Nanobody substitutions against adhesion G protein-coupled receptor B3

The target is the GAIN-B domain of mouse adhesion G protein-coupled receptor B3.

Target sequence: QNSYLMTGNVVASIQKLPAASVLTDINFPMKGRKGMVDWARNSEDRVVIPKSIFTPVSSKELDESSVFVLGAVLYKNLDLILPTLRNYTVVNSKVIVVTIRPEPKTTDSFLEIELAHLANGTLNPYCVLWDDSKSNESLGTWSTQGCKTVLTDASHTKCLCDRLSTFAILAQQPREI

Starting nanobody, numbered sequentially along the chain: EVQLLESGGGEVQPGGSLRLSCAASGFTSDSDFESWYRQAPGKQREWVSVINRKGSAAYAESVKGRFTISRDNAKNTLYLQMSSLRAEDTAVYYCVRSIDSDSVYTGDEVDYWGQGTLVTVKP

Co-folded model of the target and the binder:
Amino acid sequence: QNSYLMTGNVVASIQKLPAASVLTDINFPMKGRKGMVDWARNSEDRVVIPKSIFTPVSSKELDESSVFVLGAVLYKNLDLILPTLRNYTVVNSKVIVVTIRPEPKTTDSFLEIELAHLANGTLNPYCVLWDDSKSNESLGTWSTQGCKTVLTDASHTKCLCDRLSTFAILAQQPREI
Amino acid sequence: EVQLLESGGGEVQPGGSLRLSCAASGFTSDSDFESWYRQAPGKQREWVSVINRKGSAAYAESVKGRFTISRDNAKNTLYLQMSSLRAEDTAVYYCVRSIDSDSVYTGDEVDYWGQGTLVTVKP
Repeated sequence: QNSYLMTGNVVASIQKLPAASVLTDINFPMKGRKGMVDWARNSEDRVVIPKSIFTPVSSKELDESSVFVLGAVLYKNLDLILPTLRNYTVVNSKVIVVTIRPEPKTTDSFLEIELAHLANGTLNPYCVLWDDSKSNESLGTWSTQGCKTVLTDASHTKCLCDRLSTFAILAQQPREI
Repeated sequence: EVQLLESGGGEVQPGGSLRLSCAASGFTSDSDFESWYRQAPGKQREWVSVINRKGSAAYAESVKGRFTISRDNAKNTLYLQMSSLRAEDTAVYYCVRSIDSDSVYTGDEVDYWGQGTLVTVKP
């Protein structure tokens, strides 16, 4: 029932999950899986999807919401084609997408996301998600609403995000020297 | 104008409990996140816990199962219940409110920090 796509630029997973079968948190990518491509196996990027997302809110509605499809994607090099914000801000990480269908009715849990930085010497890294709900005249924008940046060091940033979306790290390129 | 005031710190024996409070005033917007951070002498500030608008909470691994974050919206007060305290929990504890900018082009959140309250766990 589970499907995986592994290429030079994409690792994707589609998992059909009966809610009662989800006993532990789900990690993506599953780096110990046989056949994992080298760039993803060696990467330090991950998301942890808490099992509580799949817990039924009410037992009265279990029959129609008892099976979920979890889709997760890790993109290498997607930063090269995504728009960036002003002020020398760049996407400084690979991009992770998490989607669940049907959408969980209520989630009280954080996704934990850790992404490695791409460029050396960037400043002020922070977590964002892609928000297309404010499509005034654009396809969408990066937003901090729904993500908290909880750890950052020279090489990685860890996020806690309470929404399903597309996630990345933004940072500023230094201008002097 | 805006203010976050922590209280409830003090000295405690190992295994003891304390409850920290953070009273907020002057804020006109709801917070996306409310958090606790701590800083031990000579160490970098570290994240401890966060709670979102819906009441979902997350914790640093070092405090899971011992600390509980909660919020009283009527009193505009954030709490950290600490139990099973250890010497390594000695630090100044700060509360933080994260208020999202409503500007589409910046996307930045604004963090407001309290002044901190000292917790000392004596050997």

All structures and binding outcomes here are computed predictions, not laboratory measurements.

1. What does Ser35Gln do in the binder's CDR1, where the serine only grazes target Lys148? Prediction: The mutant ranks far worse, so the starting sequence remains the working design. No reliable bound arrangement emerges, leaving no new contacts to interpret. One possibility is that the longer glutamine has too little room here.

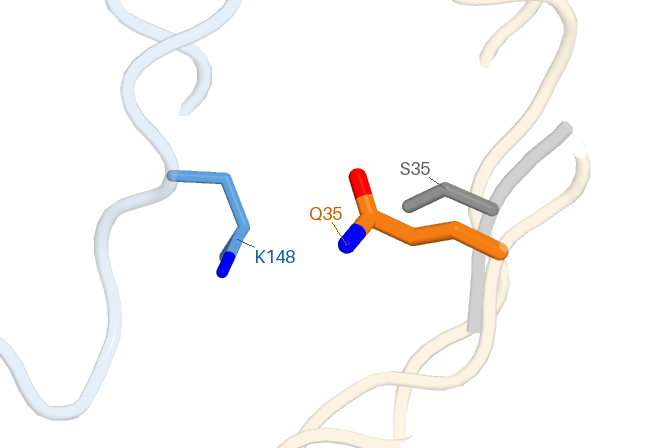
Ser35Gln is shown near target Lys148, with the old side chain in gray, the new one in orange and the target in blue. These views use one predicted model apiece and draw its polar contacts as dashes; the text follows the consensus of the predictions, so the two can differ.

2. Binder Val50, in CDR2, rests against target Phe110. How does Val50Met fare? Prediction: It ranks worse, and valine stays. Methionine still meets Phe110 and also reaches target Lys148 and Leu160, while other contacts appear elsewhere. These additions do not explain the loss, though a compact, branched side chain may fit beside the ring at less cost than a long, flexible one.

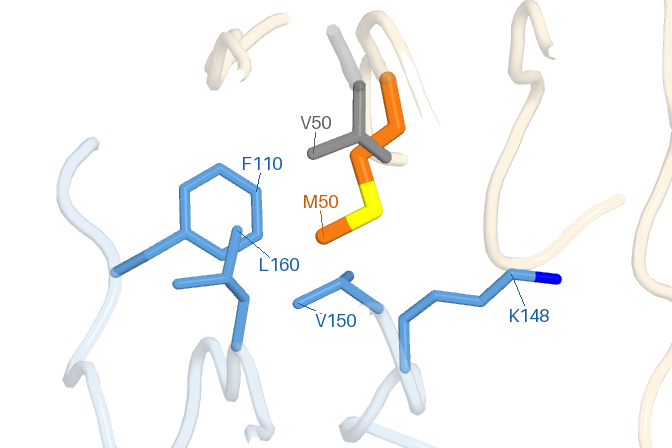
Val50Met is shown with target Phe110, Lys148, Val150 and Leu160.

3. In CDR3, binder Asp100 hydrogen-bonds to target Thr144 and lies against Gln145. What follows from Asp100Val? Prediction: The mutant ranks better and becomes the working design. Valine gives up the hydrogen bond but keeps the Gln145 contact, and binder Asn52 gains a bond to the backbone of target Asp108. Taking a carboxylate out of water is costly, so a small nonpolar group may provide the same packing more cheaply.

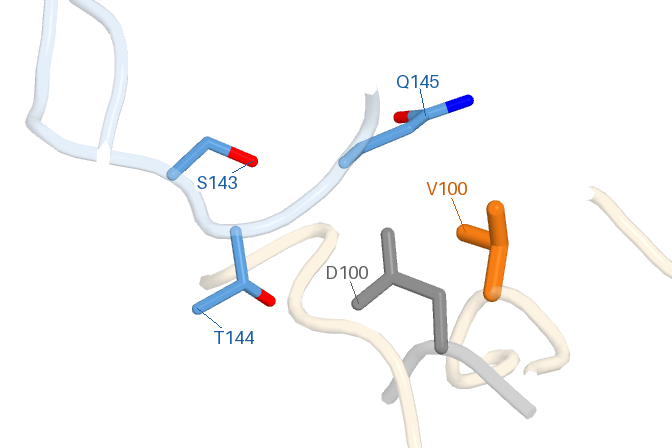
Asp100Val is shown beside target Ser143, Thr144 and Gln145.

4. Binder Glu109, in CDR3, contacts target Thr144 and Gln145, hydrogen-bonds to the Gly146 backbone, and uses its own backbone to bond to Thr144. How does Glu109Thr compare? Prediction: This is a predicted gain, and it joins Asp100Val in the working design. Threonine loses the Gly146 bond, keeps the backbone bond and Gln145 contact, and adds a side-chain bond to Thr144. Binder Asp32 now meets target Gln145 and Gly146, and binder Gly107 pairs backbones with target Thr144. A short hydroxyl side chain appears to suit close approach to this loop.

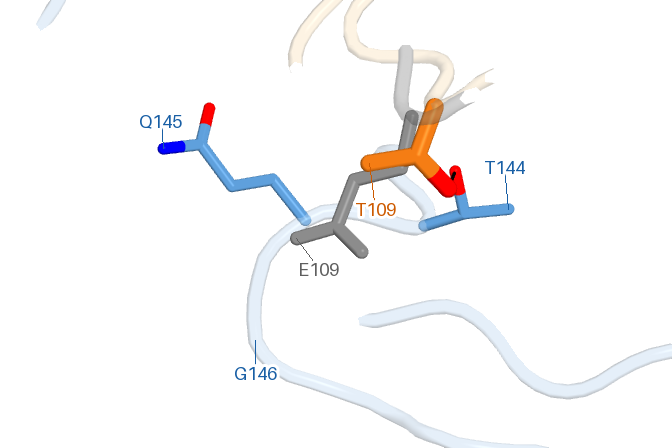
Glu109Thr is shown with target Thr144, Gln145 and Gly146.

5. What happens with Asp108Gly in the binder's CDR3, where the aspartate only brushes target Thr144? Prediction: The ranking is essentially unchanged, and the working design keeps aspartate. Glycine makes faint contact with target Ser143, Thr144 and Gln145. Salt bridges form from binder Lys54 to target Asp108 and from binder Asp102 to target Lys134, while binder Gly107 loses its backbone bond to Thr144. The aspartate seems to contribute little in this setting.

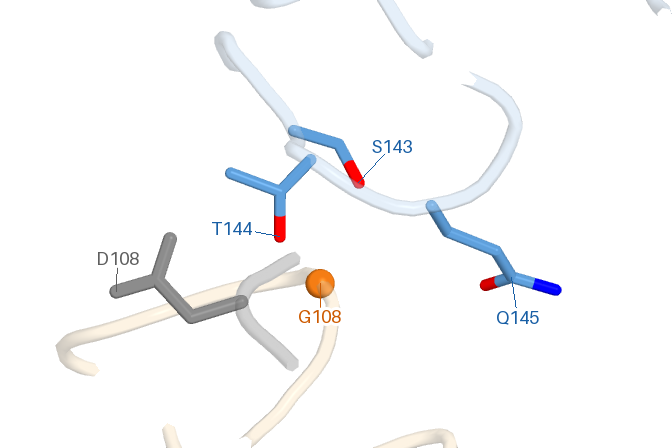
Binder Asp108Gly is shown near target Ser143, Thr144 and Gln145.

6. Binder Asp32, in CDR1, leans on target Gln145 and hydrogen-bonds to the Gly146 backbone. What does Asp32Tyr bring? Prediction: The mutant comes out about level and is not kept. Tyrosine lies against Gln145 and Gly146 and bonds to target Asp162. Among other changes, target Lys148 gains a hydrogen bond from binder Ser35 but loses its salt bridge with binder Asp111. The new and lost interactions may roughly cancel.

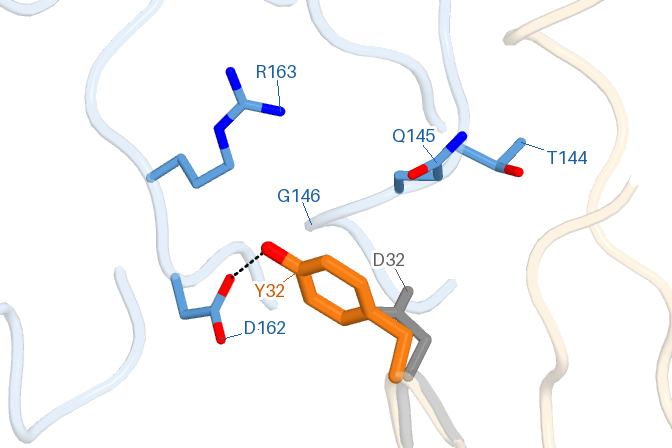
Asp32Tyr is shown among target Thr144, Gln145, Gly146, Asp162 and Arg163.

7. How does Asp32Thr fare, replacing the same binder aspartate at target Gln145 and Gly146? Prediction: There is no appreciable change, so Asp32 stays. Threonine touches Gln145 without bonding to Gly146, and target Lys148 trades a hydrogen bond with binder Ser98 for one with binder Ser35. With aspartate, tyrosine and threonine ranking alike, neither the charge nor the Gly146 bond looks essential.

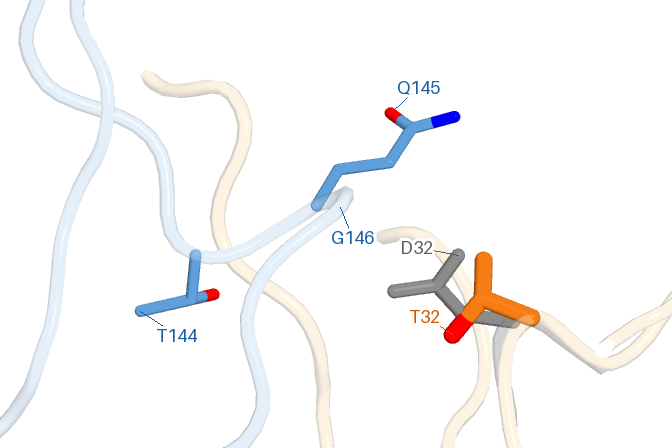
Asp32Thr is shown with target Thr144, Gln145 and Gly146.

8. Binder Thr109 bonds to target Thr144 through both backbone and side chain, and touches Gln145. What is the effect of Thr109Tyr? Prediction: A large predicted loss leaves threonine in the working design. The binder shifts on the target, and tyrosine instead lies against and hydrogen-bonds to target Lys148. Binder Asp32 also loses its hold on target Gln145 and Gly146. The ring is probably too bulky for a place that accepts flexible glutamate and prefers the smaller threonine.

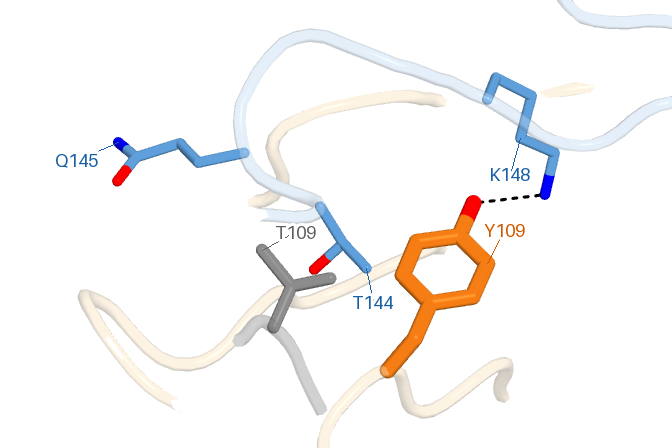
Thr109Tyr is shown with target Thr144, Gln145 and Lys148.

9. In CDR2, binder Ser56 sits against target Phe110. What comes of Ser56Ile? Prediction: The two rank about the same, and serine is retained. Isoleucine spreads across target Asp108, Ser109 and Phe110. CDR3 picks up some contacts, but binder Val100 leaves target Gln145 and binder Gly107 loses its bonds to target Ser143 and Thr144. These losses may offset the broader packing.

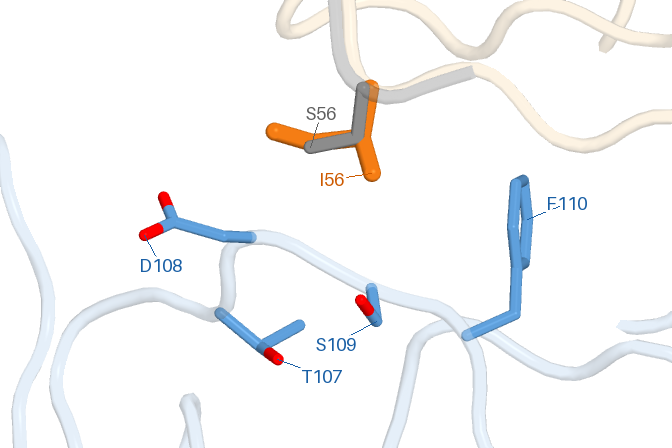
Ser56Ile is shown beside target Thr107, Asp108, Ser109 and Phe110.

10. Binder Gly107, in CDR3, hydrogen-bonds through its backbone to target Ser143, Thr144 and Gln145. How does Gly107Asp rank? Prediction: It is roughly a tie, and the substitution is not carried forward. Aspartate keeps the Ser143 bond, lies against that residue and forms a salt bridge with target Lys134. It also gives up the other two bonds and approaches the negative charge of target Asp131, which may cancel the benefit.

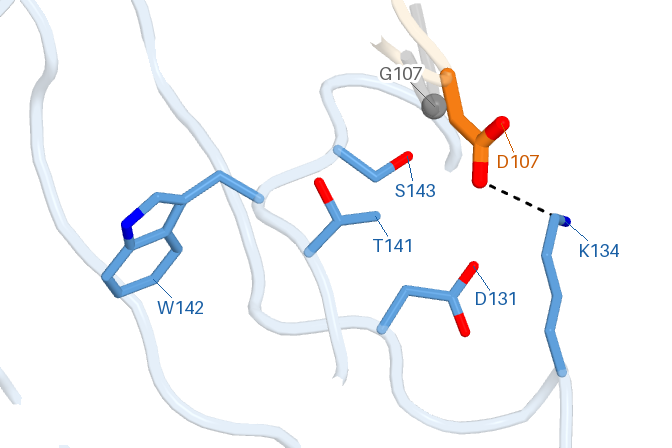
Gly107Asp is shown with target Asp131, Lys134, Thr141, Trp142 and Ser143.

11. What about Gly107Glu, replacing the same binder glycine with its backbone bonds to target Ser143, Thr144 and Gln145? Prediction: This mutant ranks better, and Glu107 enters the working design. Glutamate rests against target Tyr126 in place of those bonds. Its binder neighbor Thr106 gains a hydrogen bond to Tyr126 and contact with target Trp142, and binder Asn52 settles against target Asp162. Since aspartate brings no gain, charge alone is an unlikely cause. The extra length may let this part of CDR3 settle on the aromatic residues.

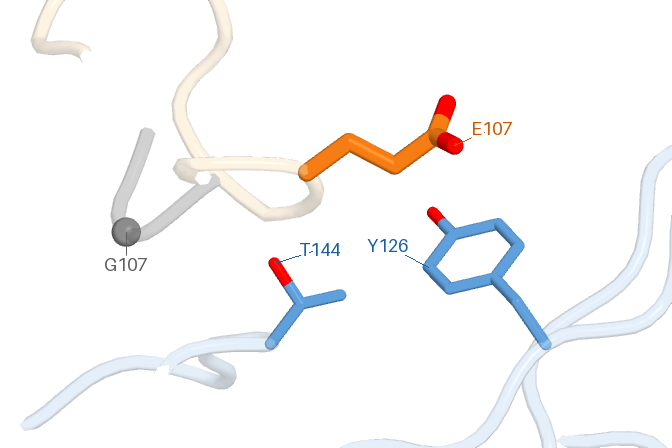
Gly107Glu is shown with target Tyr126 and Thr144, the old binder overlaid on the new pose.

12. Binder Tyr105, in CDR3, lies against target Arg86. What does Tyr105Gly do? Prediction: The ranking hardly moves, and tyrosine stays. Glycine has no persistent contact with the target, and binder Asp108 loses a bond to the backbone of target Gln145. Binder Val104 takes up contact with Arg86, however, which may be why the ring can be spared.

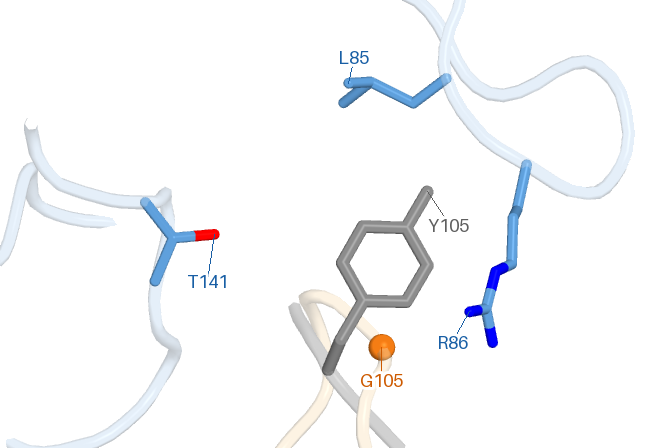
Tyr105Gly is shown near target Leu85, Arg86 and Thr141.

13. Binder Thr106, in CDR3, hydrogen-bonds to target Tyr126, touches Trp142 and Leu170, and pairs backbones with Thr144. How does Thr106Ile compare? Prediction: Neither a gain nor a loss emerges, so threonine remains. Isoleucine lacks the Tyr126 bond but keeps the other contacts and adds target Leu85. Elsewhere, binder Asp111 loses its salt bridge to target Lys148 as binder Ser35 gains a bond there. Extra nonpolar contact plausibly makes up for the missing hydroxyl.

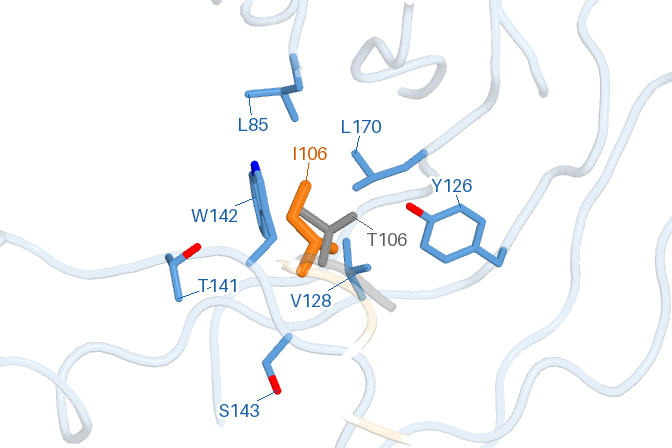
Binder Thr106Ile is shown among target residues including Leu85, Tyr126, Trp142 and Leu170.

14. Binder Phe33, in CDR1, contacts target Phe110, Gly146, Cys147, Lys148 and Asp162. What results from Phe33Val? Prediction: The mutant ranks far worse, and phenylalanine is kept. Valine only skims Lys148, and binder Thr106 loses its contacts with target Tyr126 and Trp142. Valine is probably too short to span the surface the ring covers, and the disturbance seems to extend into CDR3.

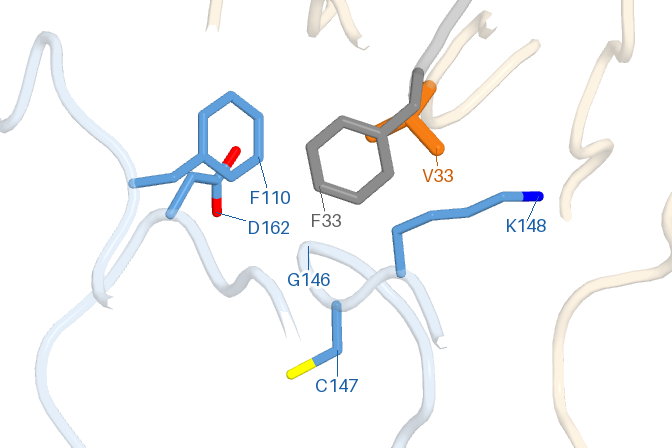
Phe33Val is shown with target Phe110, Gly146, Cys147, Lys148 and Asp162.

The best design overall carries Asp100Val, Gly107Glu and Glu109Thr. It ranks far better than the starting nanobody, and its interface is modelled with confidence.

Final sequence: EVQLLESGGGEVQPGGSLRLSCAASGFTSDSDFESWYRQAPGKQREWVSVINRKGSAAYAESVKGRFTISRDNAKNTLYLQMSSLRAEDTAVYYCVRSIVSDSVYTEDTVDYWGQGTLVTVKP

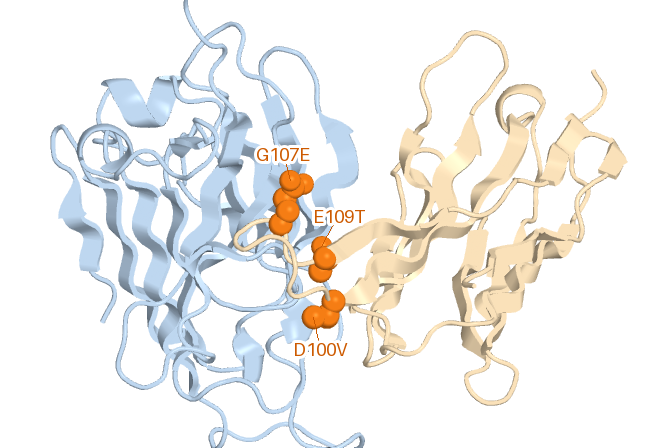
The final complex is shown with the target in pale blue, the binder in pale orange and the side chains that differ from the start as orange spheres.

Against this target, the predictions favor keeping a large ring at binder position 33, where phenylalanine spans target Phe110, Gly146 to Lys148, and Asp162. Binder Val50, Asn52 and Ala58 also gather around Phe110, with valine preferred to methionine at 50. Binder Trp47 covers target Val150 and Leu160, while binder Ser98 and Asp111 give target Lys148 polar partners, although these three binder positions are untested.

Along the target's Thr144 and Gln145, the predictions favor compact binder side chains: nonpolar valine at 100 and hydrogen-bonding threonine at 109. Near target Tyr126 and Trp142, they favor glutamate over glycine or aspartate at binder 107, with either threonine or isoleucine at 106. Binder positions 32, 56 and 105 tolerate the substitutions tried. So does binder Asp108 before Gly107Glu is added, but in the final design it bonds to target Lys134 and Ser143 through Gln145, so that tolerance may not persist.

The changes to avoid most are shrinking binder Phe33 to valine, enlarging Ser35 to glutamine and placing a bulky tyrosine at 109. Added contacts alone often bring no predicted gain, and what the predictions appear to favor is a side chain whose size and shape suit its place.